Tuning a helical minibinder against a Moraxella protein

The starting design was a 65-residue minibinder that laid its first helix across the strands and loops of an ACP-like domain-containing protein from Moraxella, with its second helix touching one loop. Every structure and outcome here was computed, and none was measured.

Target: MKALKTIAPVLALGLAFAGTAHAQTMDARQADATATKVRQVTYQCNAGGRVTVNFGFNKHNLPTFAEARLGGKTRFLPINLAESDSMDTNFGDENSWNISTDALTLSNYHKSSLMVQDSDANIAYKNCRVVSTKRIKG

Starting binder: MSAEEVRELYRITKRILLRIQRKAKASGGSSKPVKIIQELLEILLPIFRELLAEVEEEERRRRRQ

Modelled complex:
């Protein structure tokens, strides 16, 4: 519901956005600045092994970014509302790395699944389970 | 098939479709075979949504037993 609420306002304004065309991901500075809460999640994945992701959440407990060390670099991936829906939340886009989760909120992040694709559309991590979480901010 | 497997299939299918759509936009179109593949993937996404709903309902029922 919360992911639907976030997507629904964007979709309602999306009719207006369709007329004005914007970038698919949220602006990175906005995604970072509006995150009042940050949660670190460590996963064990059947493909790719261990990965740790920091998720940012705004004052309404909705996600704004995912940040992780991927391919030897720290990558900050703002939420992509156009690619997100009631089935999944997506961070980044297909021309960069993508992190996909269940429809993510502050209430379910500790048990939400993960998939990560690299910039060549290879699946770097899949079939992931949460093994630990840590409160970073808020 | 578990709910988690259905979600993974949904995500993979969606990522493939979006990649095809982006490449078509960059090239000014798609060949006929690529358009057919794109249409098939667009049909699969709502089917995976329906399948997930059924699998999650079954998992909830099993937990109550």
């Amino acid at each position: 519901m919360k992911a639907l609420k976030t997507i629904a306002p964007v979709l309602a304004l999306g009719l207006a956005f369709a007329g004005t065309a914007h970038a698919q991901t949220m602006d990175a500075r906005q995604a970072d600045a509006t995150a009042t809460k940050v949660r670190q999640v460590t996963y064990q994945c059947n493909a790719g092994g261990r990965v740790t992701v920091n998720f940012g959440f705004n004052k309404h407990n909705l996600p704004t970014f995912a940040e992780a060390r991927l391919g030897g670099k720290t990558r900050f991936l703002p939420i992509n509302l156009a690619e997100s829906d009631s089935m999944d939340t997506n961070f980044g886009d297909e021309n960069s790395w993508n992190i996909s989760t269940d429809a993510l909120t502050l209430s379910n992040y500790h048990k939400s699944s993960l998939m990560v694709q690299d910039s060549d559309a290879n699946i770097a991590y899949k079939n992931c389970r949460v093994v630990s979480t840590k409160r970073i901010k808020g | 098939m578990s709910a988690e497997e259905v979600r993974e299939l949904y995500r993979i299918t969606k990522r493939i479709l979006l990649r095809i759509q982006r490449k078509a936009k960059a090239s000014g179109g798609s060949s006929k075979p690529v358009k057919i593949i794109q249409e098939l993937l667009e049909i699969l996404l709502p089917i995976f949504r329906e399948l997930l709903a059924e699998v999650e309902e079954e998992e909830r029922r099993r937990r109550r037993q």

On the first helix, R11, K14 and R15 paired with the target's acidic E83, D85, D88 and D102, while I12 rested against target M115. The second helix met target M87. Below, all mutations are in the binder, and residues numbered above 65 are the target's. Each candidate was made from the parent, the best design so far.

The first candidate changed E to Y at position 4 and K to Q at position 14. E4 had grazed S113, while K14 had formed salt bridges with D85 and D88. The predicted consequence was weakened binding. No reliable pose emerged, though losing a positive charge beside two acids may have hurt.

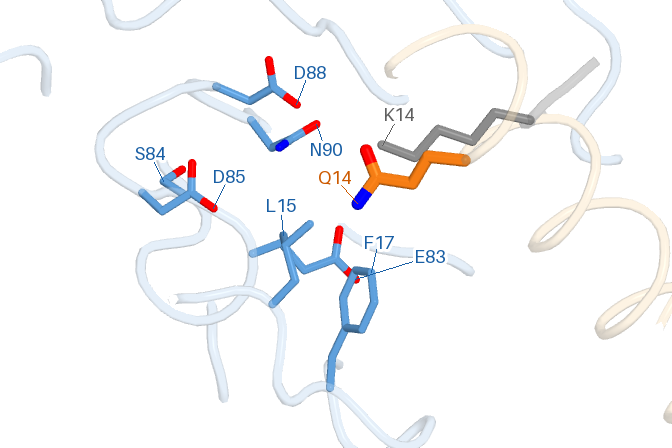
K to Q at position 14 near target E83, D85 and D88, with the old side chain gray, the new one orange and target residues blue. Each close-up shows one of several predicted models, with close polar atoms joined by dashes; a bond that most other predictions lack is treated as absent in the text.

Next came R to K at positions 15 and 19. R15 had contacted E83, N90, N98 and Q117, and R19 had leaned on A121. Here the mutations lowered predicted binding. Both kept their charge, and without a dependable pose the cause stayed unclear.

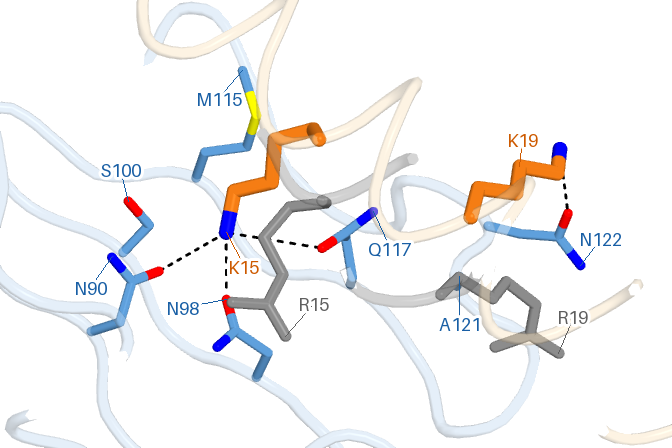
R to K at positions 15 and 19, near target N98, Q117 and A121.

K to M at position 14 and R to K at position 22 replaced the partner of D85 and D88 and a residue lying against E94. For this binder, modelled association was disfavored relative to the parent. Its placement was uncertain, but methionine cannot form lysine's salt bridges.

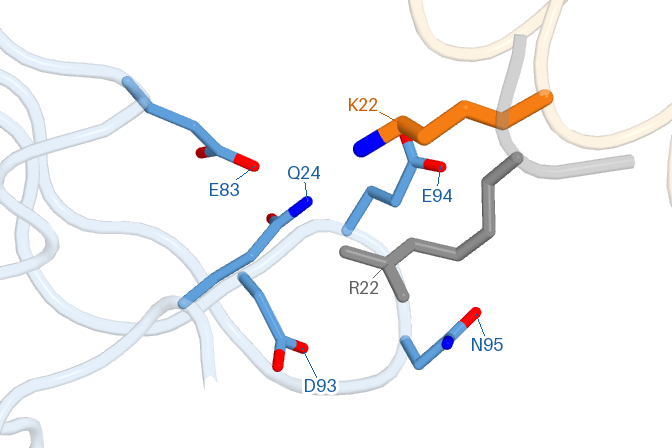
R to K at position 22, overlaid on the parent's pose near target E94 and N95.

Another candidate combined E to L at position 8 with L to Y at position 18. E8 had hydrogen-bonded to the N127 backbone, and L18 had touched E83. The variant showed reduced predicted binding, with no trustworthy pose to explain it.

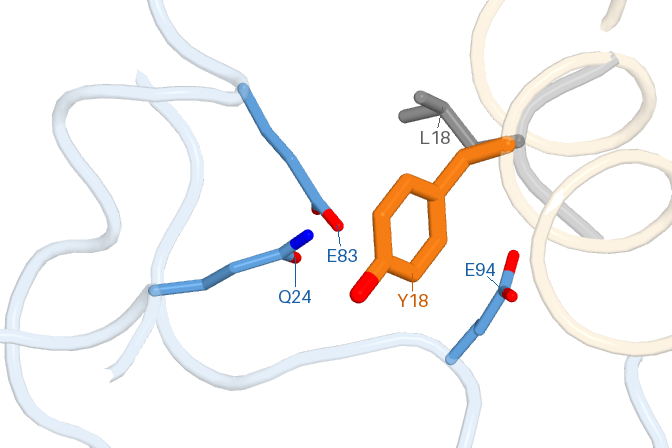
L to Y at position 18, overlaid on the parent's pose near target E83 and E94.

E to A at position 8 and K to R at position 14 revisited the contacts with N127 and with D85 and D88. The computed consequence was weaker binding. The pose was unresolved, and keeping the charge at 14 was evidently not enough in this pairing.

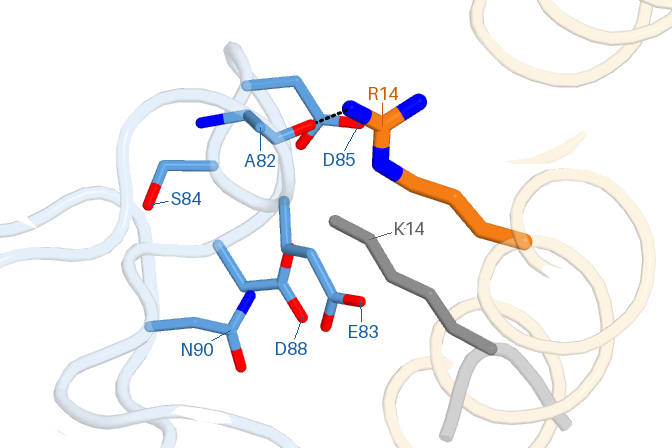
K to R at position 14, near target E83, D85 and D88.

Then came E to D at position 8 and R to K at position 11. E8 had held the N127 backbone, while R11 had paired with D102, hydrogen-bonded to S113 and lain across D88, S100 and M115. Here the mutations raised predicted binding, and the candidate became the parent. D8 settled against M115, and K11 kept D102, losing S113 but adding T101. On the second helix, L45 and F48 met M87 as L52 drew away. The shorter side chains may together have let the binder seat differently.

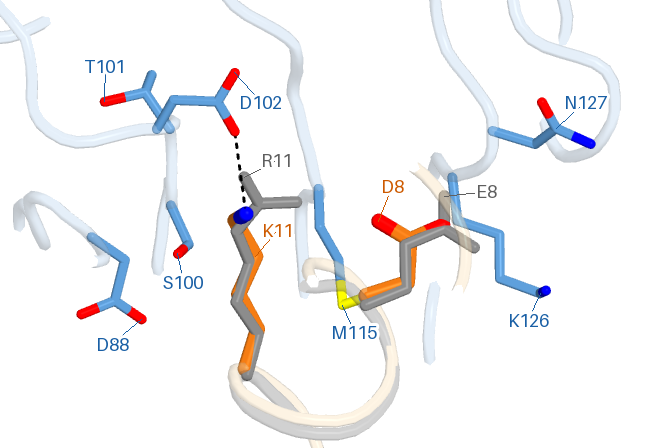
E to D at position 8 and R to K at position 11, near target D102, M115 and N127.

The next mutations were K to S at position 14 and L to A at position 45. K14 had bridged D85 and D88, and L45 had covered D85 and M87. Predicted association was disfavored relative to the parent. Both small residues only brushed the target, and F48 lost M87, suggesting that this patch needed longer side chains.

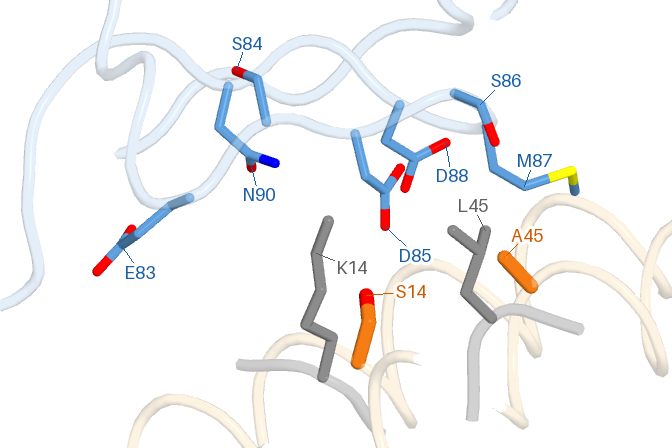
K to S at position 14 and L to A at position 45, near target D85, M87 and D88.

One candidate joined K to R at position 11, I to A at position 12 and R to K at position 15. K11 had paired with D102, I12 had sat against M115 and I123, and R15 against N98 and Q117. The variant showed reduced modelled binding. It had no clear pose, though trimming the hydrophobic contact at 12 was a plausible cost.

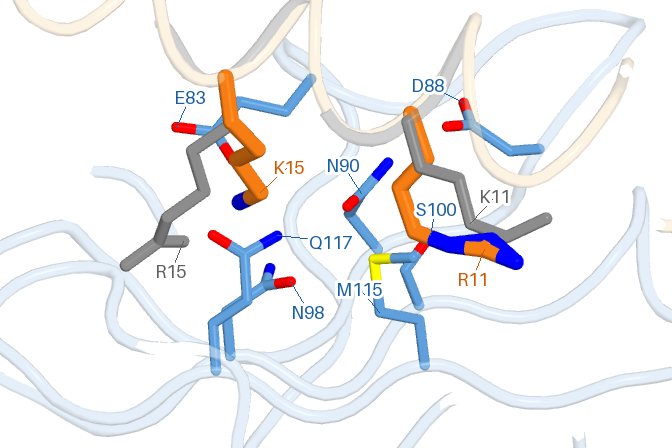
K to R at position 11 and R to K at position 15, overlaid on the parent's pose near target S100, M115 and Q117.

R to K at position 7 came with R to Y at position 22. R7 had formed a salt bridge with D102, and R22 with E83 and E94. The predicted consequence was strengthened binding, so both were carried forward. K7 kept D102, although K11 let go of it. Y22 lay against E94 and N95 and hydrogen-bonded to N95, while R15 reached the D93 backbone. A ring with a hydroxyl may have suited that loop, but neither mutation was tested alone.

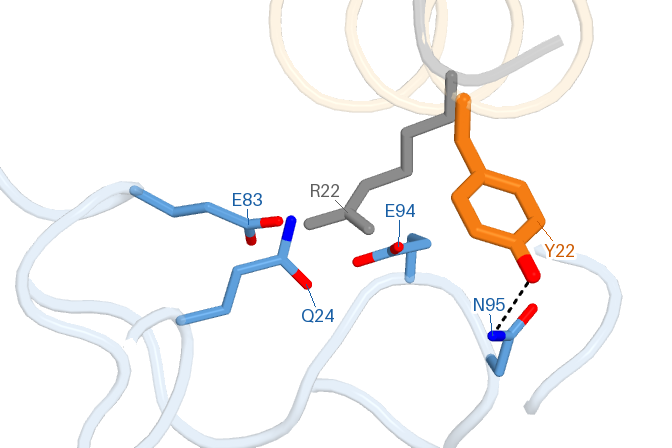
R to Y at position 22, near target E83, E94 and N95.

R to K at positions 15 and 19 was then tried on this parent. R15 had hydrogen-bonded to the backbones of D93, S96 and D118, and R19 to those of E94 and S119. Here the pair lowered predicted binding. K15 kept only the D93 bond, and K19 kept its bonds but stopped touching D120 and A121. Arginine's broader tip probably served these loops better in this pose.

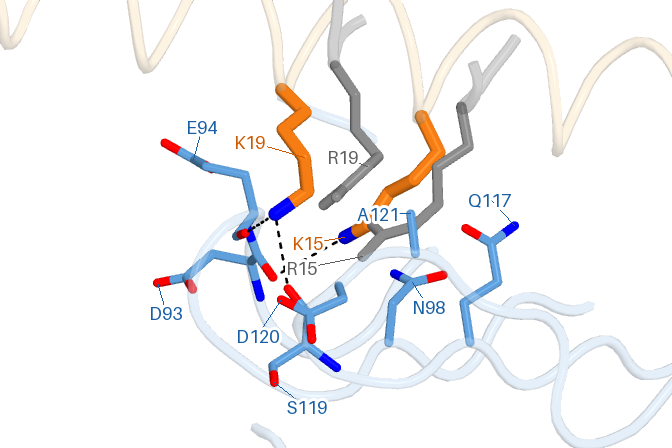
R to K at positions 15 and 19, near target D93, E94, S119 and D120.

D to H at position 8 and L to D at position 52 replaced residues that had rested on M115 and skimmed M87, respectively. Computed association was strongly disfavored relative to the parent. No reliable pose was found, though a charge beside hydrophobic M87 could have been costly.

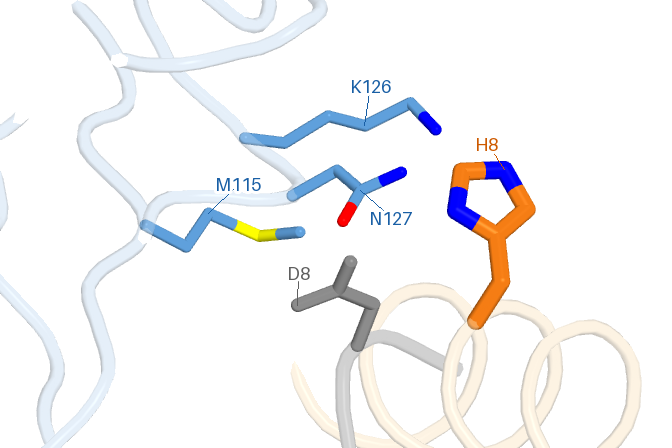
D to H at position 8, overlaid on the parent's pose near target M115, K126 and N127.

The following candidate carried Y to F at position 10, R to M at position 19 and L to M at position 45. Y10 had hydrogen-bonded to D85, R19 to loop backbones, and L45 had touched D85 and M87. The variant showed sharply reduced predicted binding. Its placement was unsettled, but removing hydrogen-bonding groups at 10 and 19 may have contributed.

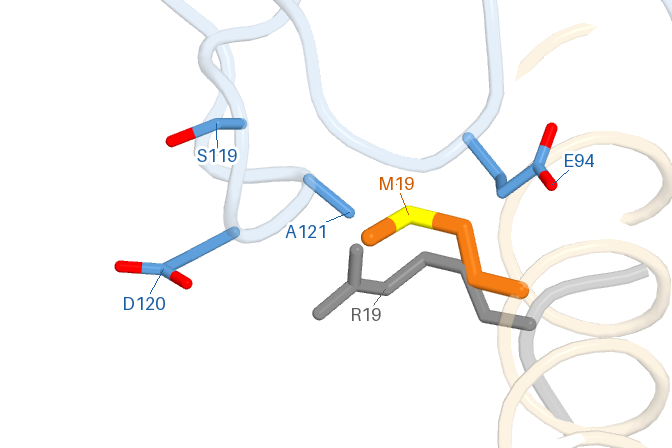
R to M at position 19, near target E94, S119, D120 and A121.

E to Q at position 4, Y to A at position 10 and R to H at position 15 came together. E4 had grazed S113 and N127, Y10 had covered D85, M87 and D88, and R15 had held the target's backbone. The predicted consequence was much weaker binding. Without a credible pose, the lost ring at 10 and shorter reach at 15 were only suspects.

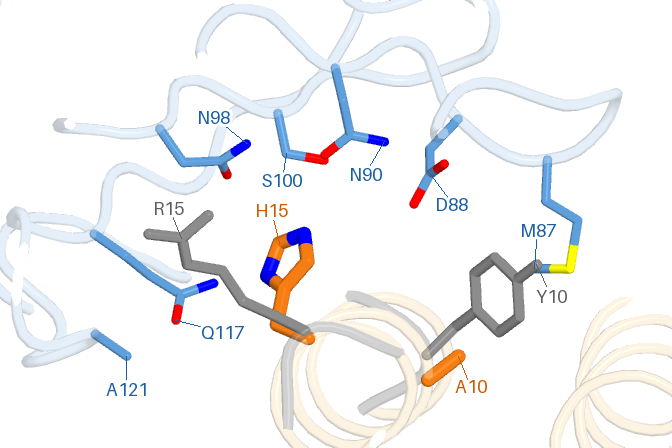
Y to A at position 10 and R to H at position 15, overlaid on the parent's pose near target M87, D88 and N98.

Next were R to Q at position 15 and L to I at position 52. R15 had bonded to D93, S96 and D118, while L52 had scarcely reached M87. Here the mutations lowered modelled binding. Q15 bonded to E83 and N90 instead and I52 met M87, but K7 lost its D102 salt bridge. Less positive charge against an acidic surface may have outweighed the gains.

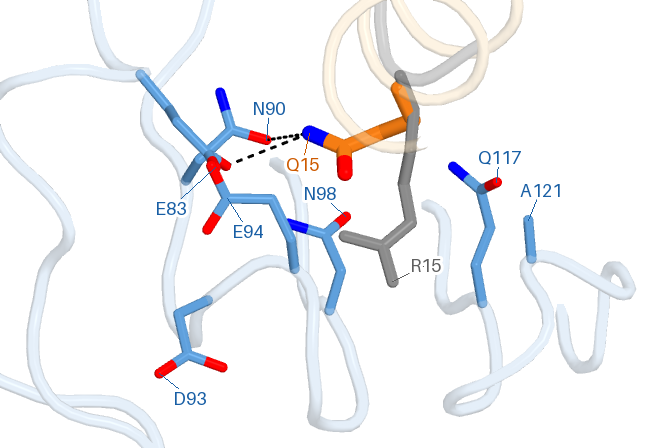
R to Q at position 15, near target E83, N90, N98 and Q117.

Another candidate changed K to H at position 7, Y to L at position 10 and L to H at position 18. K7 had paired with D102, Y10 had bonded to D85, and L18 had touched E83. Predicted association was heavily disfavored relative to the parent. No dependable pose explained this, though Y10 was again among the residues replaced.

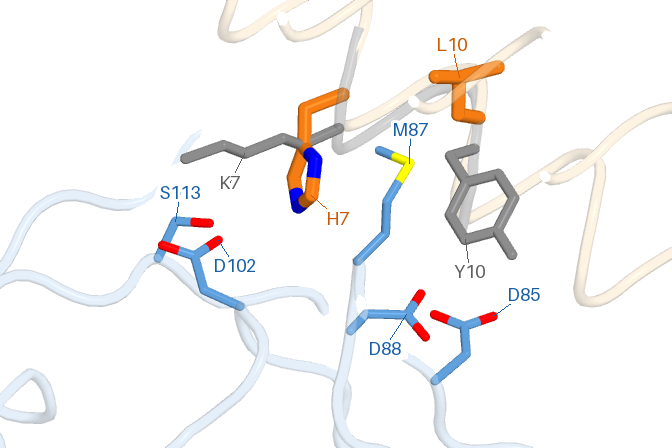
K to H at position 7 and Y to L at position 10, overlaid on the parent's pose near target D85, M87 and D102.

D to S at position 8 and Y to Q at position 22 altered the contacts with M115 and with E94 and N95. The variant showed reduced predicted binding. S8 only brushed K126, and Q22 kept the N95 hydrogen bond but no longer lay against that residue. R15 and R19 also lost some backbone bonds, suggesting a looser hold on the loop.

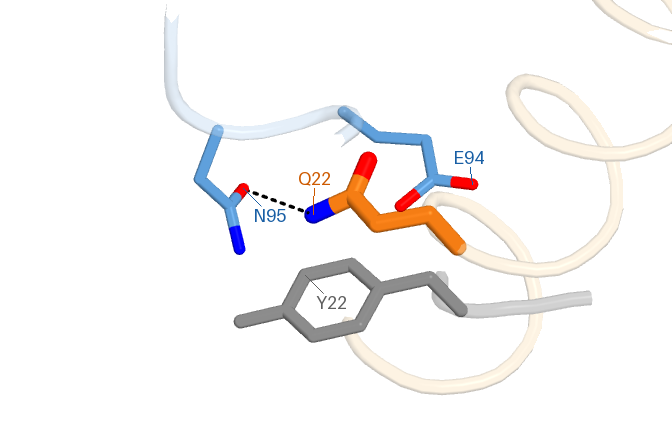
Y to Q at position 22, near target E94 and N95.

E to L at position 4 was combined with K to R at position 11 and R to K at position 15. E4 had hardly met the target, K11 had lain across D88, S100, T101 and M115, and R15 had held its backbone bonds. The predicted consequence was strengthened binding, and all three were kept. L4 rested against N127 and R129, R11 paired with D102 and hydrogen-bonded to T101 and S113, and K15 paired with E83, although Y22 lost N95. The same mutations at 11 and 15 had lost ground alongside A12, so their value probably depended on context, such as I12 or the new L4.

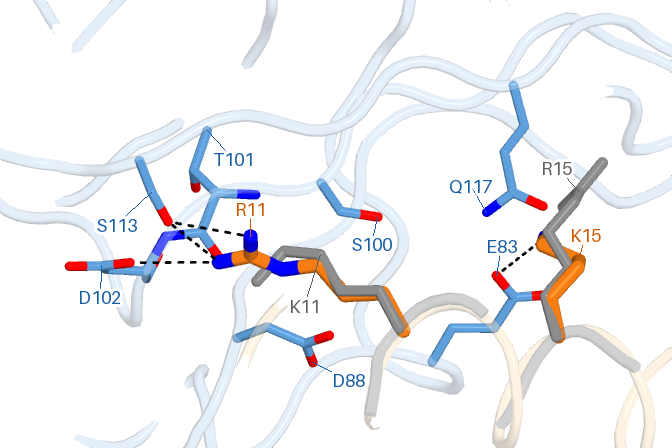
K to R at position 11 and R to K at position 15, near target E83, T101, D102 and S113.

That candidate was the best overall, with a confidently modelled interface and far better predicted binding than the start. It differed by L4, K7, D8, K15 and Y22, with position 11 back at arginine.

Final binder: MSALEVKDLYRITKKILLRIQYKAKASGGSSKPVKIIQELLEILLPIFRELLAEVEEEERRRRRQ

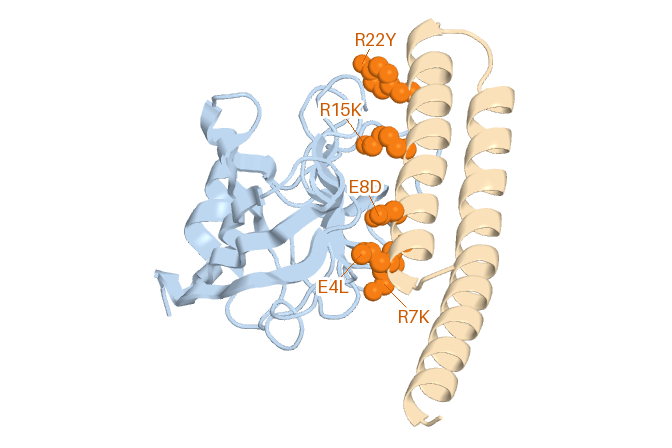
The final complex, with the target pale blue, the binder pale orange and side chains that differ from the start as orange spheres.

For this target, the predictions favored a helix that offered positive charges to the acidic surface: K7 and R11 for D102, K14 for D85 and D88, and K15 for E83. The choice between lysine and arginine at 11 and 15 depended on the other mutations. Around those charges they favored close packing, with L4 by N127 and R129, D8 and I12 on M115, L18 on E83, R19 on D120 and A121, and Y22 on E94. Y10 bonded to D85 and joined the second helix's L45, F48 and L52 around M87.

The predictions argued against replacing Y10, K14 or R19, removing the charge at 15, shrinking I12 or L45, or putting an acid at 52. Because mutations always came in groups, each of these preferences remained an inference.